# Fitting a minibinder to a bacterial S1 motif protein

How does a small helical protein grip a surface that is both greasy and charged? Our target, a bacterial S1 motif domain-containing protein, presents strands and loops where aromatic rings lie among acids, arginines and exposed backbone. Covering a nonpolar patch can pay well, but every polar group stripped of water needs a new partner.

All the structures here are computer predictions, and every outcome is calculated from the modelled interface rather than measured.

Target sequence: MIKLGEYNILKVVKIVDFGVYLDGGEYWGEILLPKETAPAECKEGDELKVFIYFDSEDRVIATMTIPKAVVGDFALMKVVGTSRVGAFLDWGLRKDLLVPFREQREEMIVGREYLVYVYVDKTTDRIVASTRLSRFLDKTPAEYELGQEVELIVARRTDLGYNVIVNNSHEAIIYRNEIFQPITIGQHLTGYIKTIREDGKIDCILQKNDGHEQIDRLAALILKKLEENGGSLAVSDKSDPDEIYRLFGCSKKNYKKTVGGLFKQHKVIIGEKELKLKMEN

Starting binder: MLTIDEVEEIMREELRGSEEGRRILEELARLVRETDDEEIKRLFREINPTRLAGRRFRKYLYERREANPKAKRMLKAFNALAAIRPGLR

The 89-residue binder meets the target mainly through helices 4 and 5. Each round makes one or two swaps in the current lead, the best design so far.

## Round 1: R58Y

Q: Evaluate R58Y: is the predicted binder better, worse or equivalent?

A: Far worse. In helix 4, R58 lies against target Y27 and W28 and hydrogen-bonds to the Y27 backbone. With tyrosine, the binder cannot be placed reliably. A stiff ring probably cannot reproduce arginine's combination of reach, packing and hydrogen bonding. We keep the starting design.

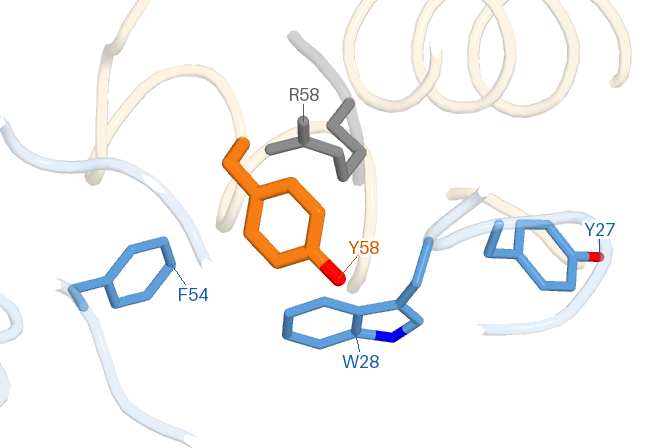
R58Y beside target Y27, W28 and F54, with the old side chain gray, the new one orange and target residues blue. Dashes in these pictures mark polar contacts in a single prediction; some don't hold up in repeat predictions, and the text doesn't count them.

## Round 2: A82L and I84T

Q: If the current lead acquires A82L and I84T, which way does predicted binding move?

A: Downward. In helix 5, A82 grazes target R59, and I84 makes a backbone hydrogen bond to it. Neither replacement holds a consistent contact, and binder R85 and L88 lose their packing against target L32 and F18, respectively. This end of the binder may shift, though either swap could be responsible. Both are dropped.

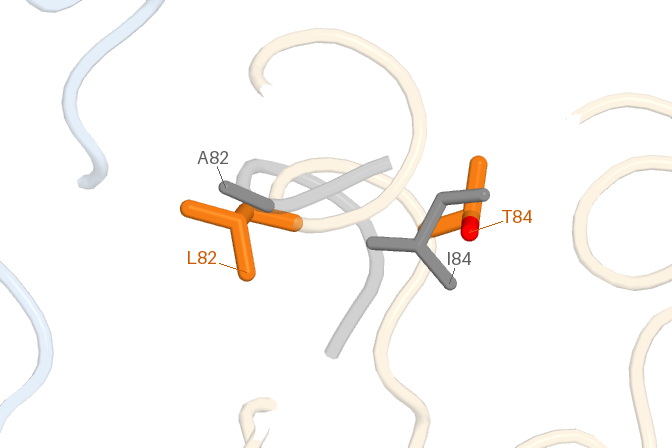
I84T and A82L, with no target residue near enough to draw.

## Round 3: Y62W and N79L

Q: Is the computed effect of Y62W with N79L on affinity positive, negative or null?

A: Strongly negative. Y62, in helix 4, rests on target M1, E26 and Y27. N79, in helix 5, hydrogen-bonds to the backbone of target E26 and Y27 and touches W28 and G29. The variant has no trustworthy docking. Leucine's side chain cannot make those bonds, and tryptophan may be too bulky, but we cannot separate the two effects. Neither stays.

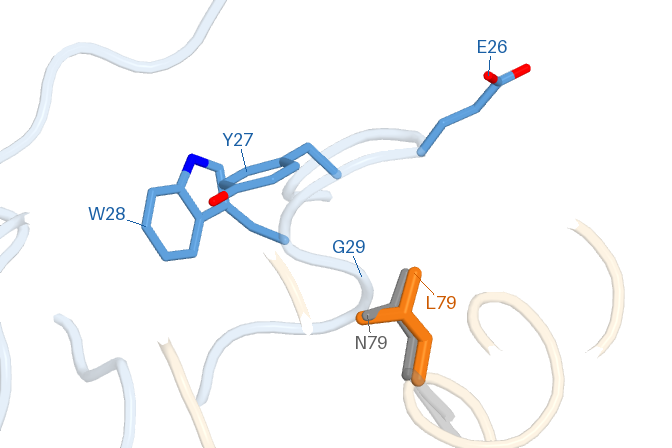
N79L with target E26, Y27, W28 and G29.

## Round 4: M11I and P86Y

Q: Do M11I and P86Y reduce predicted binding?

A: No, they increase it greatly, and both enter the current lead. P86, in helix 5, only brushes target R59. Y86 spreads across target Y21, I31 and L32 and hydrogen-bonds to the V60 backbone. Binder A53 also gains contact with target D58, while binder I84, R85 and L88 each give up an interaction.

Position 11, in helix 1, has no lasting target contact before or after. A ring covering a nonpolar patch is therefore the likelier explanation, although neither swap is tested alone.

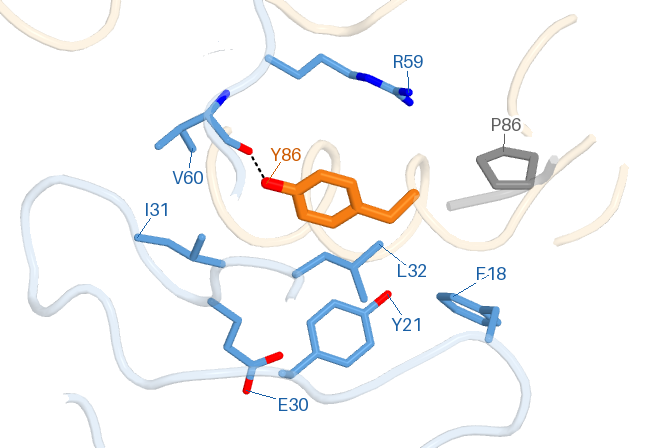
P86Y, with the old binder laid onto the new pose, among target F18, Y21, E30, I31, L32, R59 and V60.

## Round 5: R51F

Q: Does R51F make a better, worse or equivalent binder in the model?

A: A better one. Loop residue R51 packs against target E57 and R59 and forms a salt bridge with E57. Phenylalanine keeps both packing contacts without the bridge. An exposed ion pair often earns little, and a neutral ring may cover these side chains without bringing positive charge near target R59. F51 is carried forward.

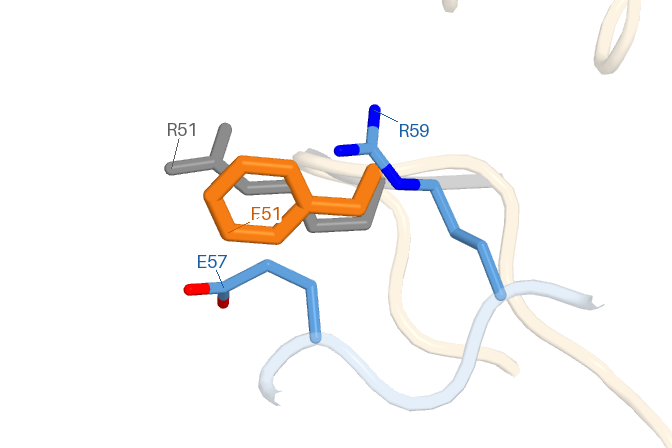
R51F with target E57 and R59.

## Round 6: A53V and A83S

Q: Suppose we add A53V and A83S. Where is binding expected to go?

A: Probably nowhere. In the loop, V53 reaches target R59 as well as D58. In helix 5, S83 keeps the backbone bond to target Y21 and adds a hydrogen bond to E30. Binder R55 gains a bond to the target T124 backbone, but binder K59 loses its salt bridge to target D125, and Y86 leaves target I31. Gains and losses may cancel, and the current lead stands.

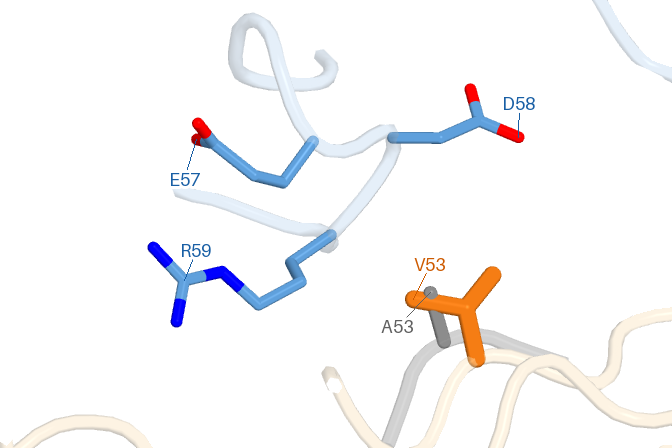
A53V with target E57, D58 and R59.

## Round 7: Y62T

Q: Is the modelled effect of Y62T on affinity positive, negative or null?

A: Negative, by a wide margin. Tyrosine spans target M1, E26 and Y27, whereas threonine reaches only Y27. Binder N79 also loses target W28, and Y86 loses target I31. The short, branched side chain seems unable to fill the ring's place. Y62 stays.

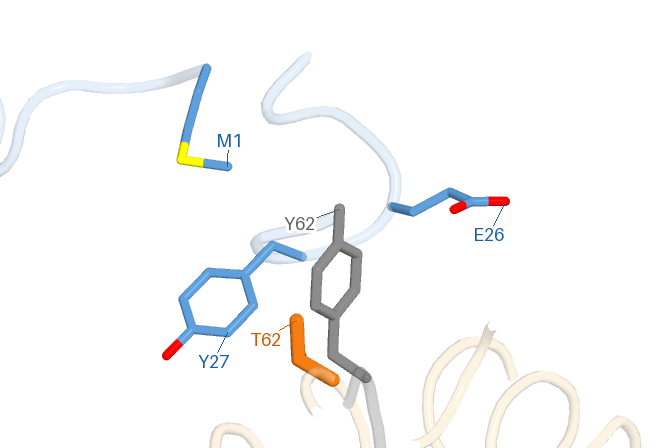
Y62T with target M1, E26 and Y27.

## Round 8: Y86F

Q: Does Y86F weaken computed binding?

A: No, binding holds. Phenylalanine retains target L32 and R59 while giving up Y21, I31 and the bond to the V60 backbone. This suggests that the ring matters more than its hydroxyl. With no clear gain, we keep Y86.

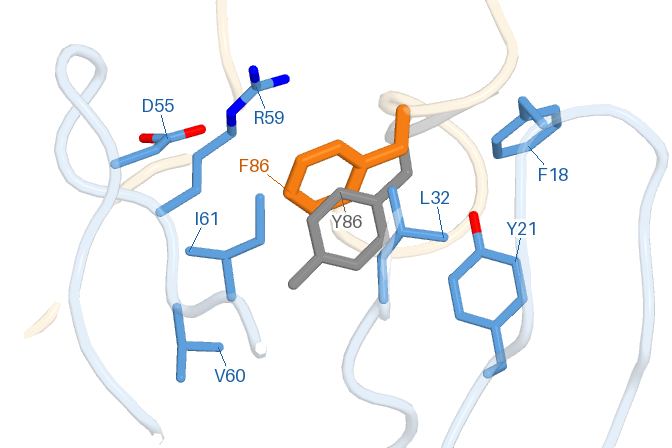
Y86F with target F18, Y21, L32, D55, R59, V60 and I61.

## Round 9: F51R and A83P

Q: Evaluate F51R with A83P: is the prediction better, worse or equivalent?

A: Far worse. R51 regains the salt bridge to target E57 but loses contact with R59. P83 keeps the backbone bond to target Y21 and adds packing there. Binder Y86 gains target F18 but loses I31 and the V60 bond, and the bridge from binder K59 to target D125 breaks.

Round 5 suggests that the reversal costs something, and proline may also strain helix 5. We take neither.

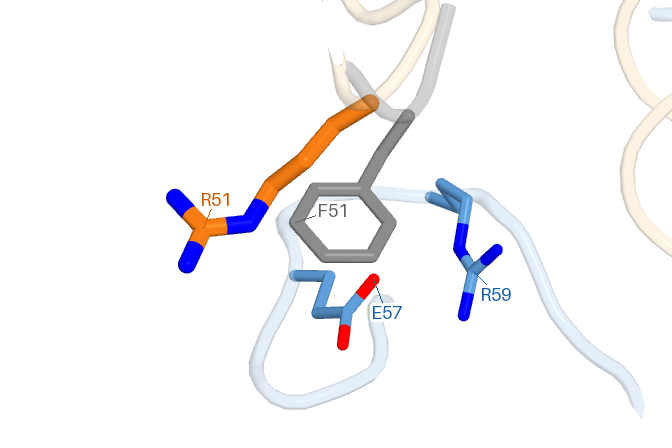
F51R with target E57 and R59.

## Round 10: Y62F and Y86H

Q: Give the current lead Y62F and Y86H. Which way does modelled binding move?

A: It stays about flat. F62 holds target E26 and Y27 but releases M1. H86 keeps target L32 and R59, trading tyrosine's other contacts for I61 and a hydrogen bond to D55. Binder A83 and G87 gain interactions with target Y21. Both positions appear to accept another flat ring, though one swap could mask the other. The current lead is unchanged.

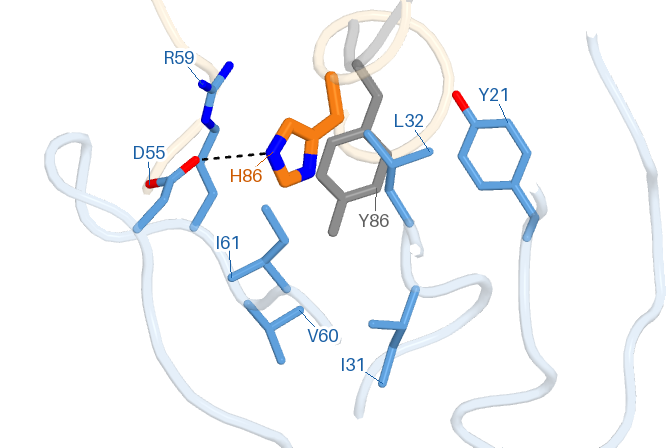
Y86H with target Y21, I31, L32, D55, R59, V60 and I61.

## Round 11: Y62I and K72N

Q: Do Y62I and K72N have a positive, negative or null effect on predicted affinity?

A: A large negative one. The pair removes the ring at 62 and the salt bridge from K72, in helix 5, to target E26. No dependable complex emerges. Both original residues touch that glutamate, so its loop may lose two supports at once. Both swaps are set aside.

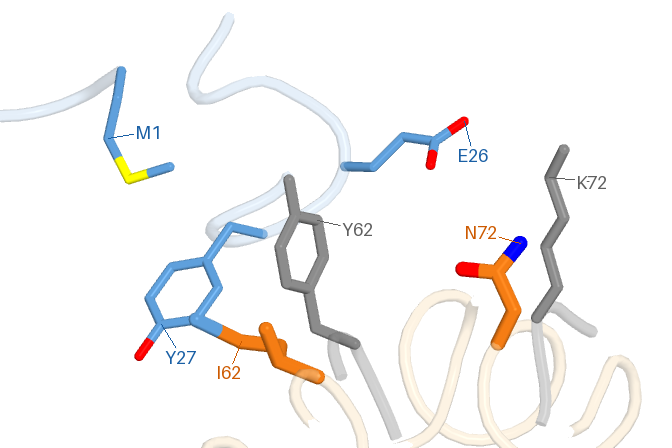
Y62I and K72N with target M1, E26 and Y27.

## Round 12: Y62L

Q: Is Y62L expected to reduce binding?

A: Yes, sharply. Like threonine, leucine keeps target Y27 and loses M1 and E26. Being hydrophobic is apparently insufficient here, and the breadth of a ring probably matters. We retain tyrosine.

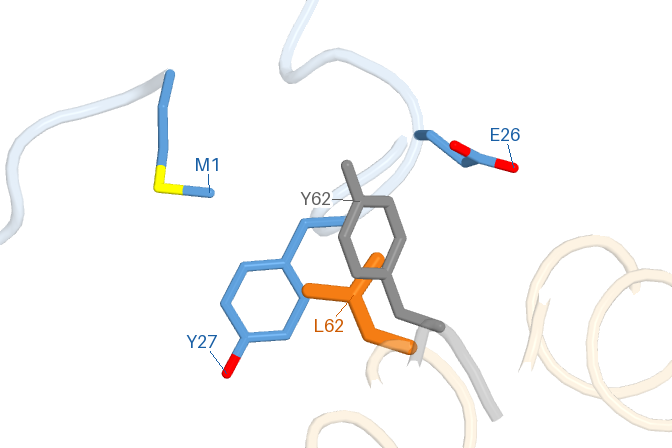
Y62L with target M1, E26 and Y27.

## Round 13: L75E and A83S

Q: With L75E and A83S, is the modelled binder better, worse or equivalent?

A: Much worse. L75, in helix 5, lies against target E26, and A83 makes its backbone bond to target Y21. The variant's placement is too uncertain to read contacts from. Since A83S is tolerated alongside A53V, suspicion falls on putting one glutamate beside another, though this pair cannot prove it. Neither is kept.

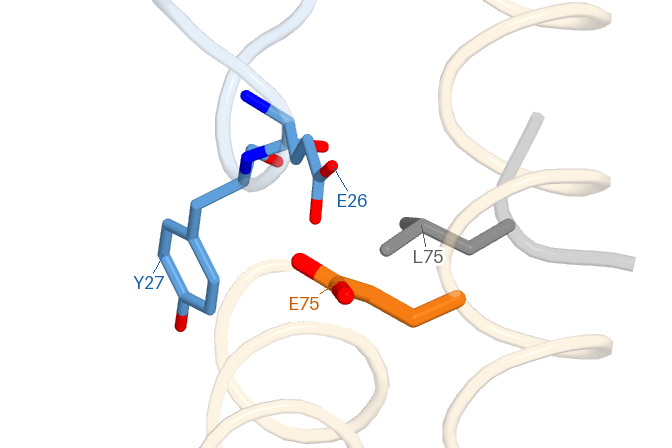
L75E with target E26 and Y27.

## Round 14: K72V and N79R

Q: If K72V and N79R join the current lead, where does computed binding go?

A: Steeply downward. Valine cannot replace lysine's salt bridge to target E26, and arginine may be too long for the spot where asparagine bonds to the target backbone. With no convincing bound arrangement, both explanations remain inferences. K72 and N79 stay.

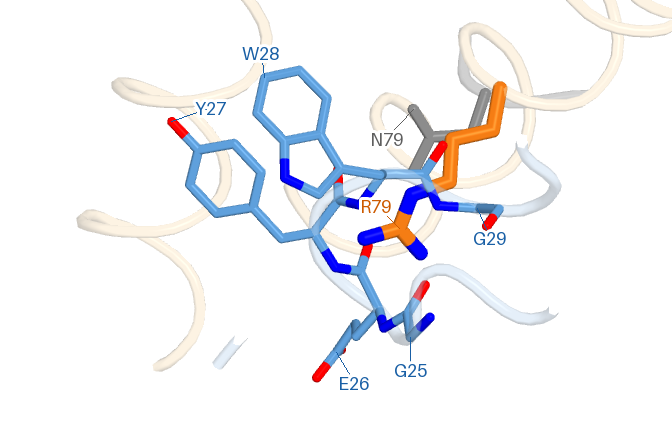
N79R, with the variant laid onto the earlier design's pose, beside target G25, E26, Y27, W28 and G29.

## Round 15: R58Q and A83Q

Q: Is the predicted effect of R58Q with A83Q positive, negative or null?

A: Heavily negative. Q58 still touches target W28 but loses both the packing and the backbone bond at Y27. Q83 exchanges its backbone bond to target Y21 for packing against Y21 and E30 and a hydrogen bond to E30. Binder R65 and L75 stop packing against target E26, and N79 leaves target W28. Together with round 1, this points toward the missing arginine, without clearing Q83. We adopt neither.

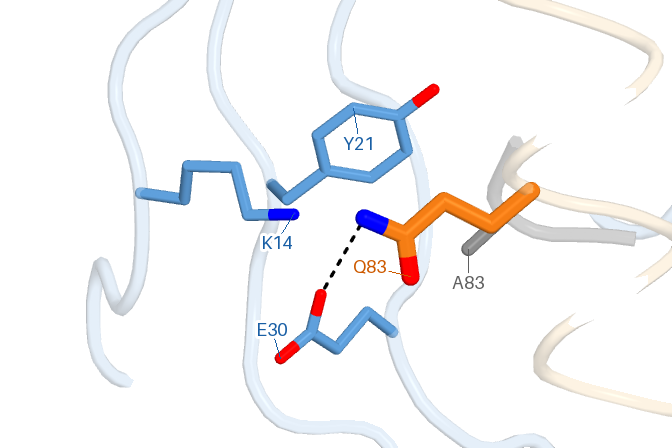
A83Q with target K14, Y21 and E30.

## The design with M11I, R51F and P86Y

The best design overall comes from round 5 and is predicted to bind far better than the start, with a confidently modelled interface.

Final binder: MLTIDEVEEIIREELRGSEEGRRILEELARLVRETDDEEIKRLFREINPTFLAGRRFRKYLYERREANPKAKRMLKAFNALAAIRYGLR

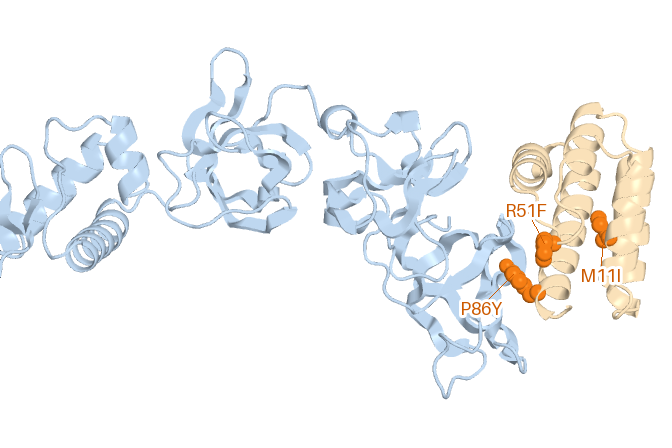
The whole final complex, with the target pale blue, the binder pale orange and the side chains changed by M11I, R51F and P86Y as orange spheres.

## What does this target want?

Around target E26, Y27 and W28, the predictions favor arginine at binder position 58 and a tyrosine-sized ring at 62. They also favor keeping the binder's positive K72, nonpolar L75 and compact, hydrogen-bonding N79, although that evidence comes from paired swaps.

Near target L32 and R59, they favor a ring at binder position 86, with the hydroxyl optional. Against target E57 and R59, phenylalanine at 51 is preferred to arginine. Binder R55, K59 and R65 supply salt bridges whose importance is untested.

The models argue against threonine or leucine at 62 and tyrosine at 58 and, less certainly, against an acid at 75 or proline at 83. An extra hydrogen bond or salt bridge does not guarantee better predicted binding, so weigh each against the packing it displaces.